A proline set among glycines, in a loop between helices, was the landmark of the site studied on a DUF6966 domain-containing protein from Actinomycetes. The binder was a 74-residue minibinder. Wherever binding is said to change, that is a computed forecast, and the structures too were modelled rather than measured.

Target sequence: MASDPIGELATDIDALLALFERVDEQHWARWARAVRTDIANGDAHCLSRILGVYGGPGSFNDLVIHPMNGHAVNPDDVANANQQLDSLRTRIHQTACDFQHQLRG

Starting binder: MKFYLLKSIEPDSSAKSSEDKIPYIAKIVDEDGKEYEARFAAYRPNQEYLEEAAKQHKVVNAEFFKNADLRPLN

Co-folded model of the target and the binder:
């Protein structure tokens, strides 16, 4: 169990926002800002907002950072950008799931 | 990371919709230019993003079609 799951979420969401702003990903940046606002307000709704975007076609898991998607990324940097995205996306999901489970127990 | 180009999408009138999900037929293209018809269901909250992504011909993570019913077209 993370000793400060809200703090970990905030750190990871901030890193994700920085990545999205760097590559000009606007749709998911809006989501990340909404999550960050929930966290700043101490609003447990942040967990619902996070977990609700994971799963299936059309979800956050579909996102690829790529020049063909309009992202401001050089072709040589696509792999590294997506590795950073995948790491943050996975960690945010795990932290949110673990925290939700803790609240139910 | 593997990806597909999402060329088009339409509701799959041959499949039963549900309260939670919309059935779709998509035309997708892999990195080698091979085309597939992908039949899948998408969760309703994902509808707007998915349909806009198809309109824009976005590339998407291939992982999310690995369980879809794919039929080669070429």
């Amino acid at each position: 169990m993370a000793s400060d799951p809200i703090g970990e979420l905030a750190t990871d969401i901030d890193a994700l926002l920085a990545l999205f702003e760097r590559v000009d990903e606007q749709h998911w940046a809006r989501w990340a800002r909404a999550v960050r606002t929930d966290i700043a307000n101490g609003d447990a709704h942040c967990l619902s907002r996070i977990l609700g975007v994971y799963g299936g076609p059309g979800s956050f898991n579909d996102l690829v950072i790529h020049p063909m998607n309009g992202h401001a990324v050089n072709p040589d940097d696509v792999a590294n950008a997506n590795q950073q995205l995948d790491s943050l996306r996975t960690r945010i999901h795990q932290t949110a799931c673990d925290f939700q489970h803790q609240l139910r127990g | 990371m593997k990806f597909y180009l999402l060329k088009s999408i339409e509701p799959d009138s041959s499949a039963k919709s549900s309260e939670d999900k919309i059935p779709y037929i998509a035309k997708i293209v892999d990195e080698d230019g091979k085309e597939y018809e992908a039949r899948f269901a998408a969760y309703r909250p994902n509808q707007e993003y998915l349909e806009e992504a198809a309109k824009q011909h976005k590339v998407v993570n291939a992982e999310f079609f690995k369980n879809a019913d794919l039929r080669p077209l070429n």

At the start, the binder's Phe40, Asn46, Tyr49 and Leu50 gathered around the target's Gly55–Ser59 loop, with Tyr49 also reaching target His27 and Trp28. The binder's fourth strand, through Val59 and Asn61, made backbone hydrogen bonds to target Asn69 and Asp62. Each variant was compared with the incumbent, the best design up to that point. All mutations were in the binder.

The variant p.Ala42Val, p.Lys58Tyr and p.Asn61Asp came out far behind in the prediction and had no reliable placement on the target. Binder Ala42 had grazed target Pro57, Lys58 had rested against target Asn69, and binder Asn61 had hydrogen-bonded to the backbone of target Asn61 and Asp62. An aspartate beside target Asp62 could be repelled, though no single mutation could be blamed.

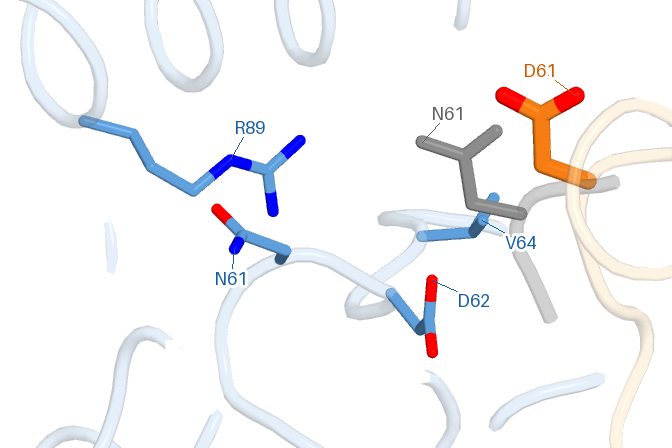
Position 61 in p.Asn61Asp near target Asn61, Asp62 and Arg89, with the old side chain gray, the new one orange and target residues blue. Each close-up shows one of several predicted models, with close polar atoms joined by dashes; a bond that most other predictions lack is treated as absent in the text.

With p.Leu5Val, predicted binding was essentially unchanged, and the starting design stayed the incumbent. Leucine and valine alike only brushed target Met68, so shortening the side chain probably gave up little. Elsewhere, binder Phe64 gained contact with target Gly56.

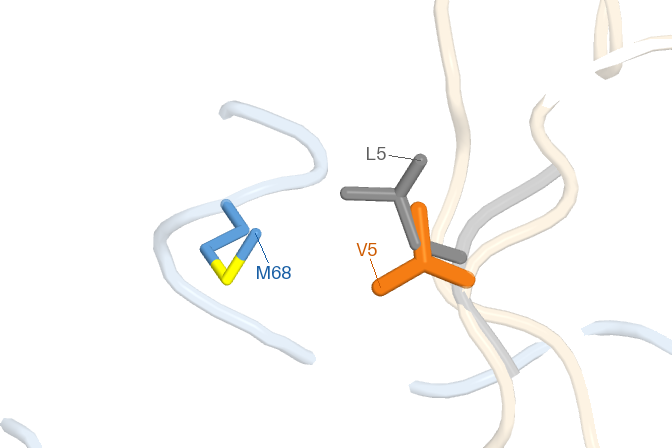
The p.Leu5Val mutation beside target Met68.

Combining p.Leu5Glu, p.Asn46Leu and p.Tyr49Lys reduced predicted binding and left the binder's position uncertain. Binder Asn46 had hydrogen-bonded to the backbone of target Gly55 and Pro57, which a leucine side chain cannot do. Tyr49 had lain against target His27, Trp28 and Gly58, with a hydrogen bond to Trp28, and lysine lacks its flat ring. Either loss, or the new charge near target Met68, may have mattered.

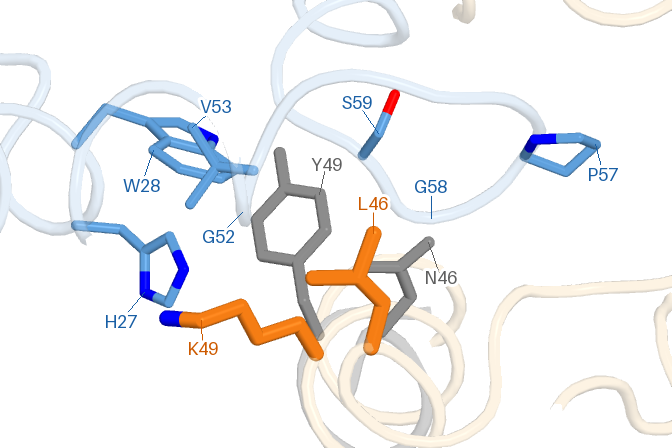
Mutations p.Asn46Leu and p.Tyr49Lys near target His27, Trp28, Pro57 and Gly58.

Predicted binding fell sharply for p.Phe40Leu, p.Val59Thr and p.Phe64Tyr together, and no dependable complex emerged. Binder Phe40 had touched target Pro57, Val59 target His66 and Met68, and Phe64 target Asn61 and Asp62. Removing a ring and adding hydroxyls may have spoiled these fits, but the effects could not be separated.

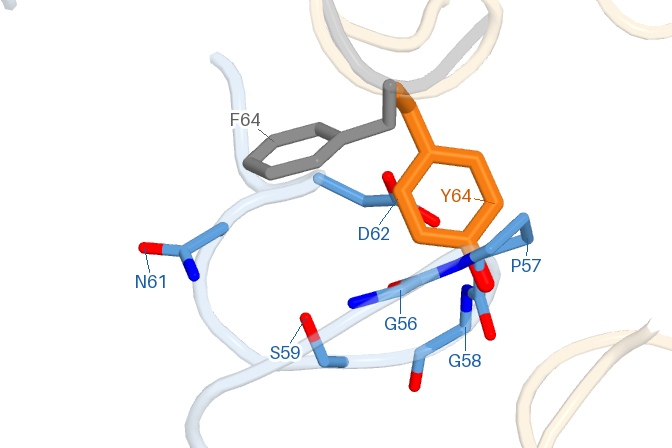
The p.Phe64Tyr mutation, with the variant laid onto the earlier design's pose, near target Pro57, Asn61 and Asp62.

On its own, p.Leu50Phe came out behind in the prediction. The leucine had sat against target Gly58, whereas the phenylalanine variant could not be docked with any certainty. Glycine lets a neighbour come right up to the backbone, which may have left too little room for a rigid ring.

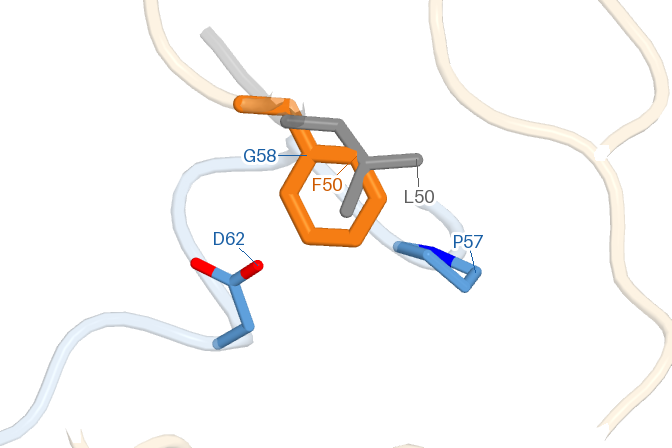
The p.Leu50Phe mutation facing target Pro57, Gly58 and Asp62.

The p.Phe64Met variant greatly improved predicted binding and became the incumbent. Phenylalanine had contacted target Asn61 and Asp62; methionine kept Asp62 and exchanged Asn61 for Pro57. Its flexible, unbranched side chain plausibly settled against the nonpolar proline ring in a way the aromatic group could not.

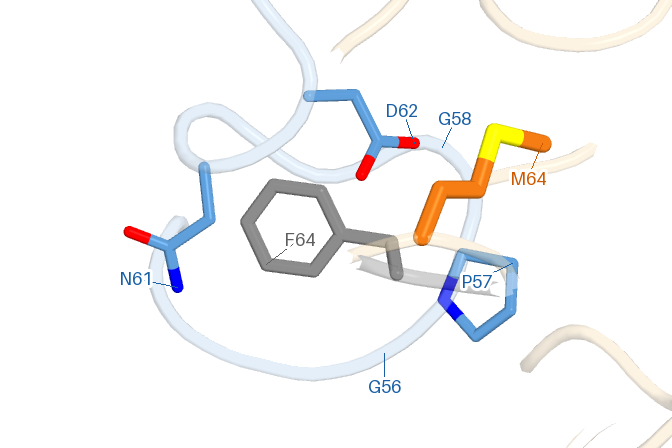
The p.Phe64Met mutation among target Gly56, Pro57, Asn61 and Asp62.

Introducing p.Val59Leu put the design far behind in the prediction. Leucine kept valine's contact with target Met68 and backbone bond to Asn69, and also reached His66. Despite small gains elsewhere, binder Asn46 and Lys58 lost hydrogen bonds to the backbone of target Pro57 and Asn69, respectively, and Tyr49 no longer lay against target Trp28. The longer side chain may have nudged the whole binder out of place.

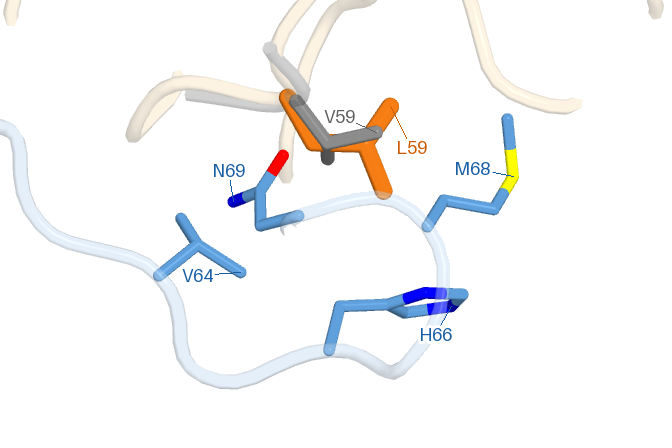
The p.Val59Leu mutation beside target His66, Met68 and Asn69.

Together, p.Tyr43Phe, p.Leu50Ile and p.Asn61Ser improved predicted binding, and all three joined Met64 in the new incumbent. Binder position 43 gave up a faint contact with target Gly55. Ile50 touched target Pro57 as well as Gly58, and Val59 now met target His66. Ser61 lost the hydrogen bond to target Asn61 but retained the backbone pairing with Asp62. Better coverage of the proline was one possible cause, although no mutation was tested alone.

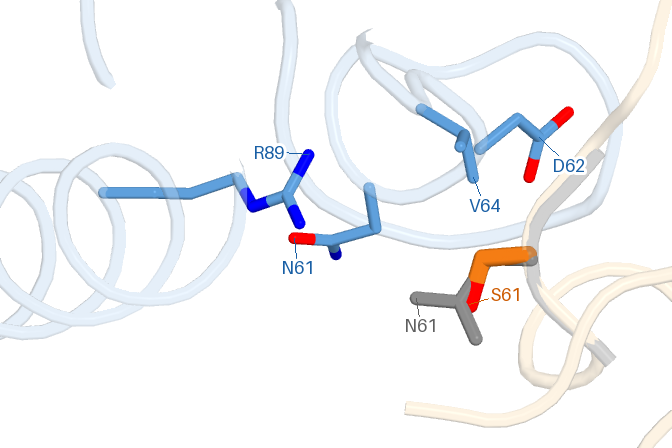
The p.Asn61Ser mutation near target Asn61, Asp62 and Val64.

On this new background, p.Val59Leu again reduced predicted binding by a wide margin. Both side chains met target His66 and Met68, and the backbone bond to Asn69 survived. The losses lay farther off: binder Phe3 left target Val78, and Asn46 once more lost its bond to target Pro57. The repeat suggested that valine's compact, strand-favoring shape helped seat the rest of the interface.

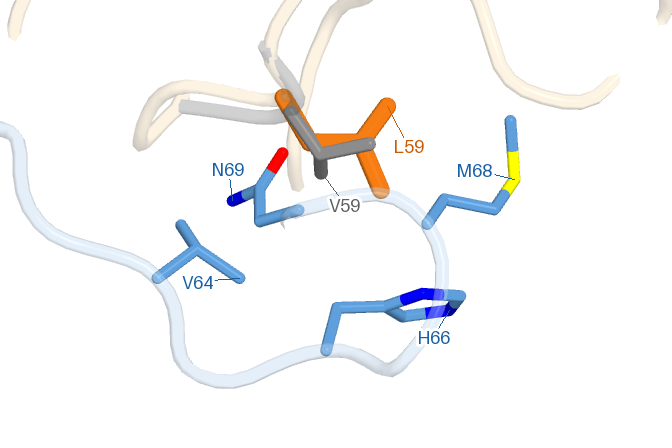
The p.Val59Leu mutation with target Val64, His66, Met68 and Asn69.

Reversing a charge with p.Glu63Arg lowered predicted binding. The glutamate had hardly reached target Asn61, while arginine hydrogen-bonded to that residue's backbone and formed a salt bridge with target Asp86. It also came close to target Arg89, and repulsion between the like charges may have outweighed the new bonds.

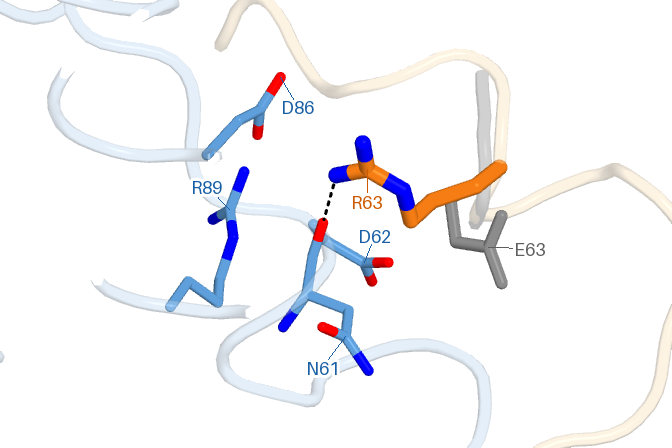
The p.Glu63Arg mutation near target Asn61, Asp86 and Arg89.

The p.Phe3Ile variant fell behind the incumbent in the prediction. Phenylalanine had spanned target Val64, His66 and Val78, but isoleucine reached only Val64. This patch apparently needed the breadth of the ring as well as a nonpolar side chain.

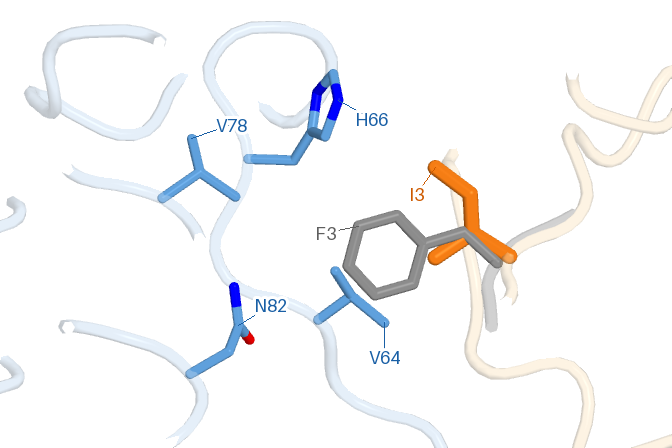
The p.Phe3Ile mutation facing target Val64, His66 and Val78.

A large drop in predicted binding followed p.Asn46His, p.Val59Leu and p.Glu63Arg. Binder His46 hydrogen-bonded to the backbone of target Gly55 instead of Pro57, and added contacts with Val53 and Ser59. Leu59 kept valine's partners, Arg63 found no lasting partner, and Phe3 lost target Val78. Since Leu59 had been costly alone, the histidine's share was unclear.

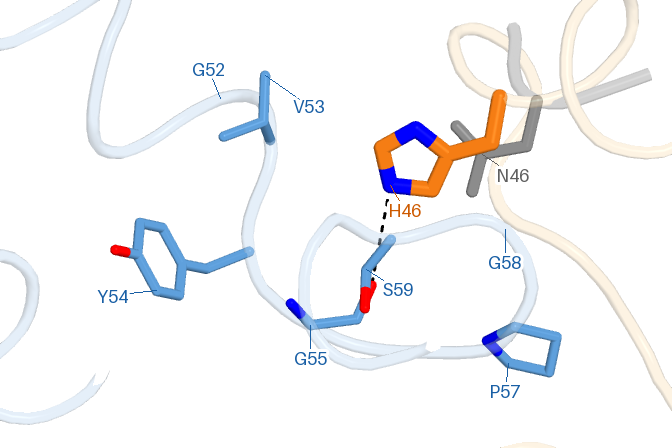
The p.Asn46His mutation near target Val53, Gly55, Pro57 and Ser59.

The set p.Leu5Val, p.Asn46His and p.Gln56Gly also came out far behind in the prediction. Binder His46 again bonded to target Gly55 in place of Pro57, Val5 loosened the contact that leucine now made with target Met68, and Phe3 left target Val78. Binder position 56 had no persistent target contact either way, although glycine could have weakened its helix.

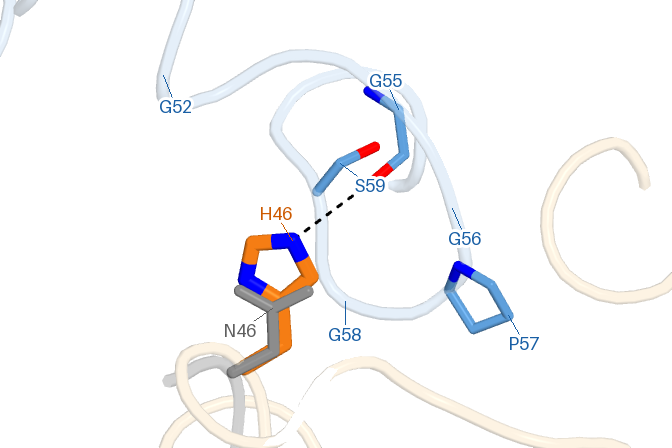
The p.Asn46His mutation beside target Gly55, Pro57 and Gly58.

With p.Asn46His, p.His57Pro and p.Val59Leu, predicted binding was strongly reduced. Binder His46 made the same switch to target Gly55, Leu59 preserved the local contacts, and the binder's position 57 stayed clear of the target. Phe3 lost target His66 and Val78, and Ile50 lost target Pro57, consistent with a shift across the site.

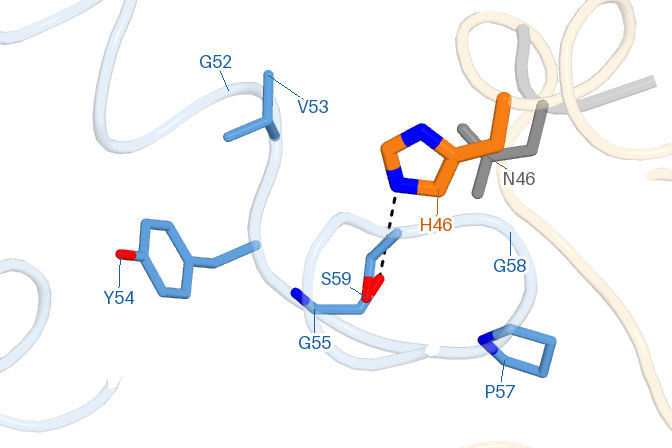
The p.Asn46His mutation with target Val53, Gly55, Gly58 and Ser59.

The single mutation p.Ser61His left the design far behind in the prediction. Histidine preserved serine's backbone pairing and contact with target Asp62, so the local contacts did not explain the drop. Binder Val59 gained target Val64 while Phe3 lost target Val78, hinting that the bulkier residue had tilted the sheet.

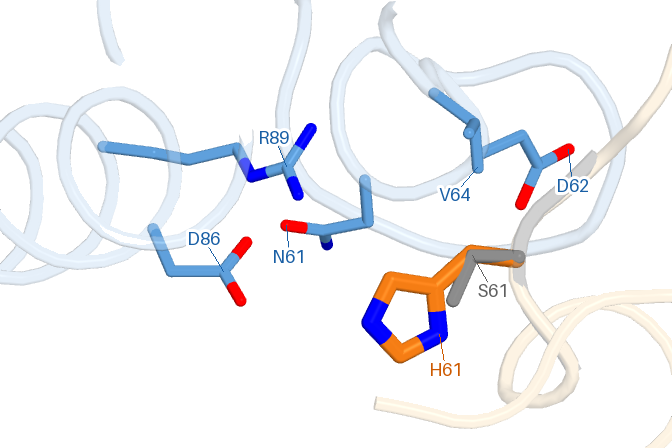
The p.Ser61His mutation near target Asn61, Asp62 and Val64.

Predicted binding was much reduced by p.Asn46His, p.His57Pro and p.Glu63Arg in combination. Binder His46 again favored target Gly55, and the new proline stayed off the interface. Arg63 bonded to target Asn61 and Asp86 but sat near Arg89. Ile50 lost target Pro57, and Lys58 its side-on contact with target Asn69. Every His46 variant so far had fared poorly, though always in company with other mutations.

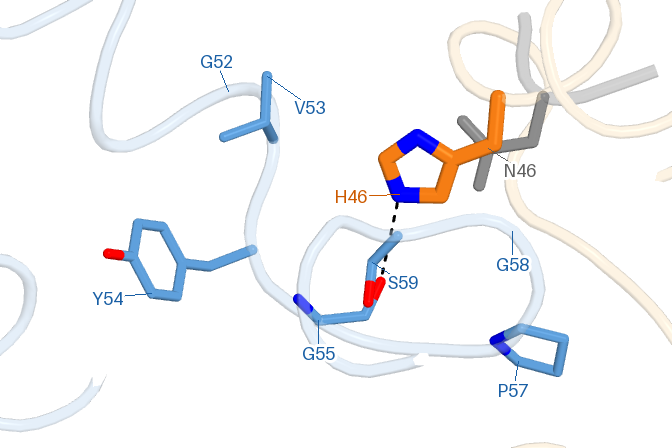
The p.Asn46His mutation against target Val53, Gly55, Pro57 and Gly58.

For p.Ile50His, the prediction was far less favorable and offered no trustworthy binding arrangement. Isoleucine had covered target Pro57 and Gly58. As with phenylalanine earlier, a ring seemed ill suited to this close approach, and histidine's polarity may have added to the cost.

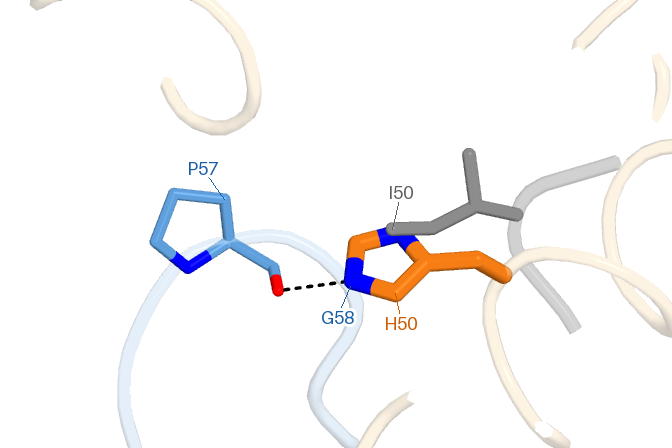
The p.Ile50His mutation facing target Pro57 and Gly58.

The best design overall carried p.Tyr43Phe, p.Leu50Ile, p.Asn61Ser and p.Phe64Met. It came out far ahead of the start in the prediction, with a confidently modelled interface.

Final binder: MKFYLLKSIEPDSSAKSSEDKIPYIAKIVDEDGKEYEARFAAFRPNQEYIEEAAKQHKVVSAEMFKNADLRPLN

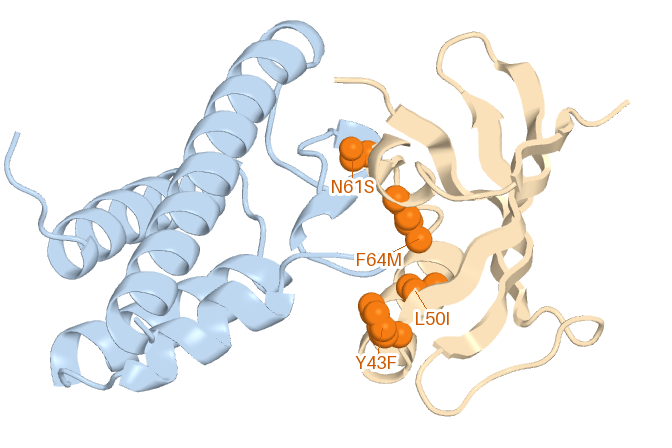
The whole final complex, with the target pale blue, the binder pale orange and side chains that differ from the start as orange spheres.

The predictions favored close nonpolar cover of the target's Pro57–Gly58 loop, supplied by binder Phe40, Ala42, Ile50 and Met64. Flexible methionine at 64 was the clearest single gain, and position 50 suited a branched aliphatic residue. Asn46, bonded to the backbone of target Pro57, and Tyr49, against target His27 and Trp28, were retained, although neither was mutated alone. Along the binder's sheet, the preference was for a broad aromatic at 3 over target Val64, His66 and Val78, compact valine at 59, and a small residue such as serine at 61, with the backbone of those last two bonded to target Asn69 and Asp62. The predictions disfavored rings at binder position 50, extra bulk at 59 or 61, arginine at 63 near target Arg89, and, less certainly, histidine at 46. New local contacts were often a poor bargain when established ones disappeared elsewhere.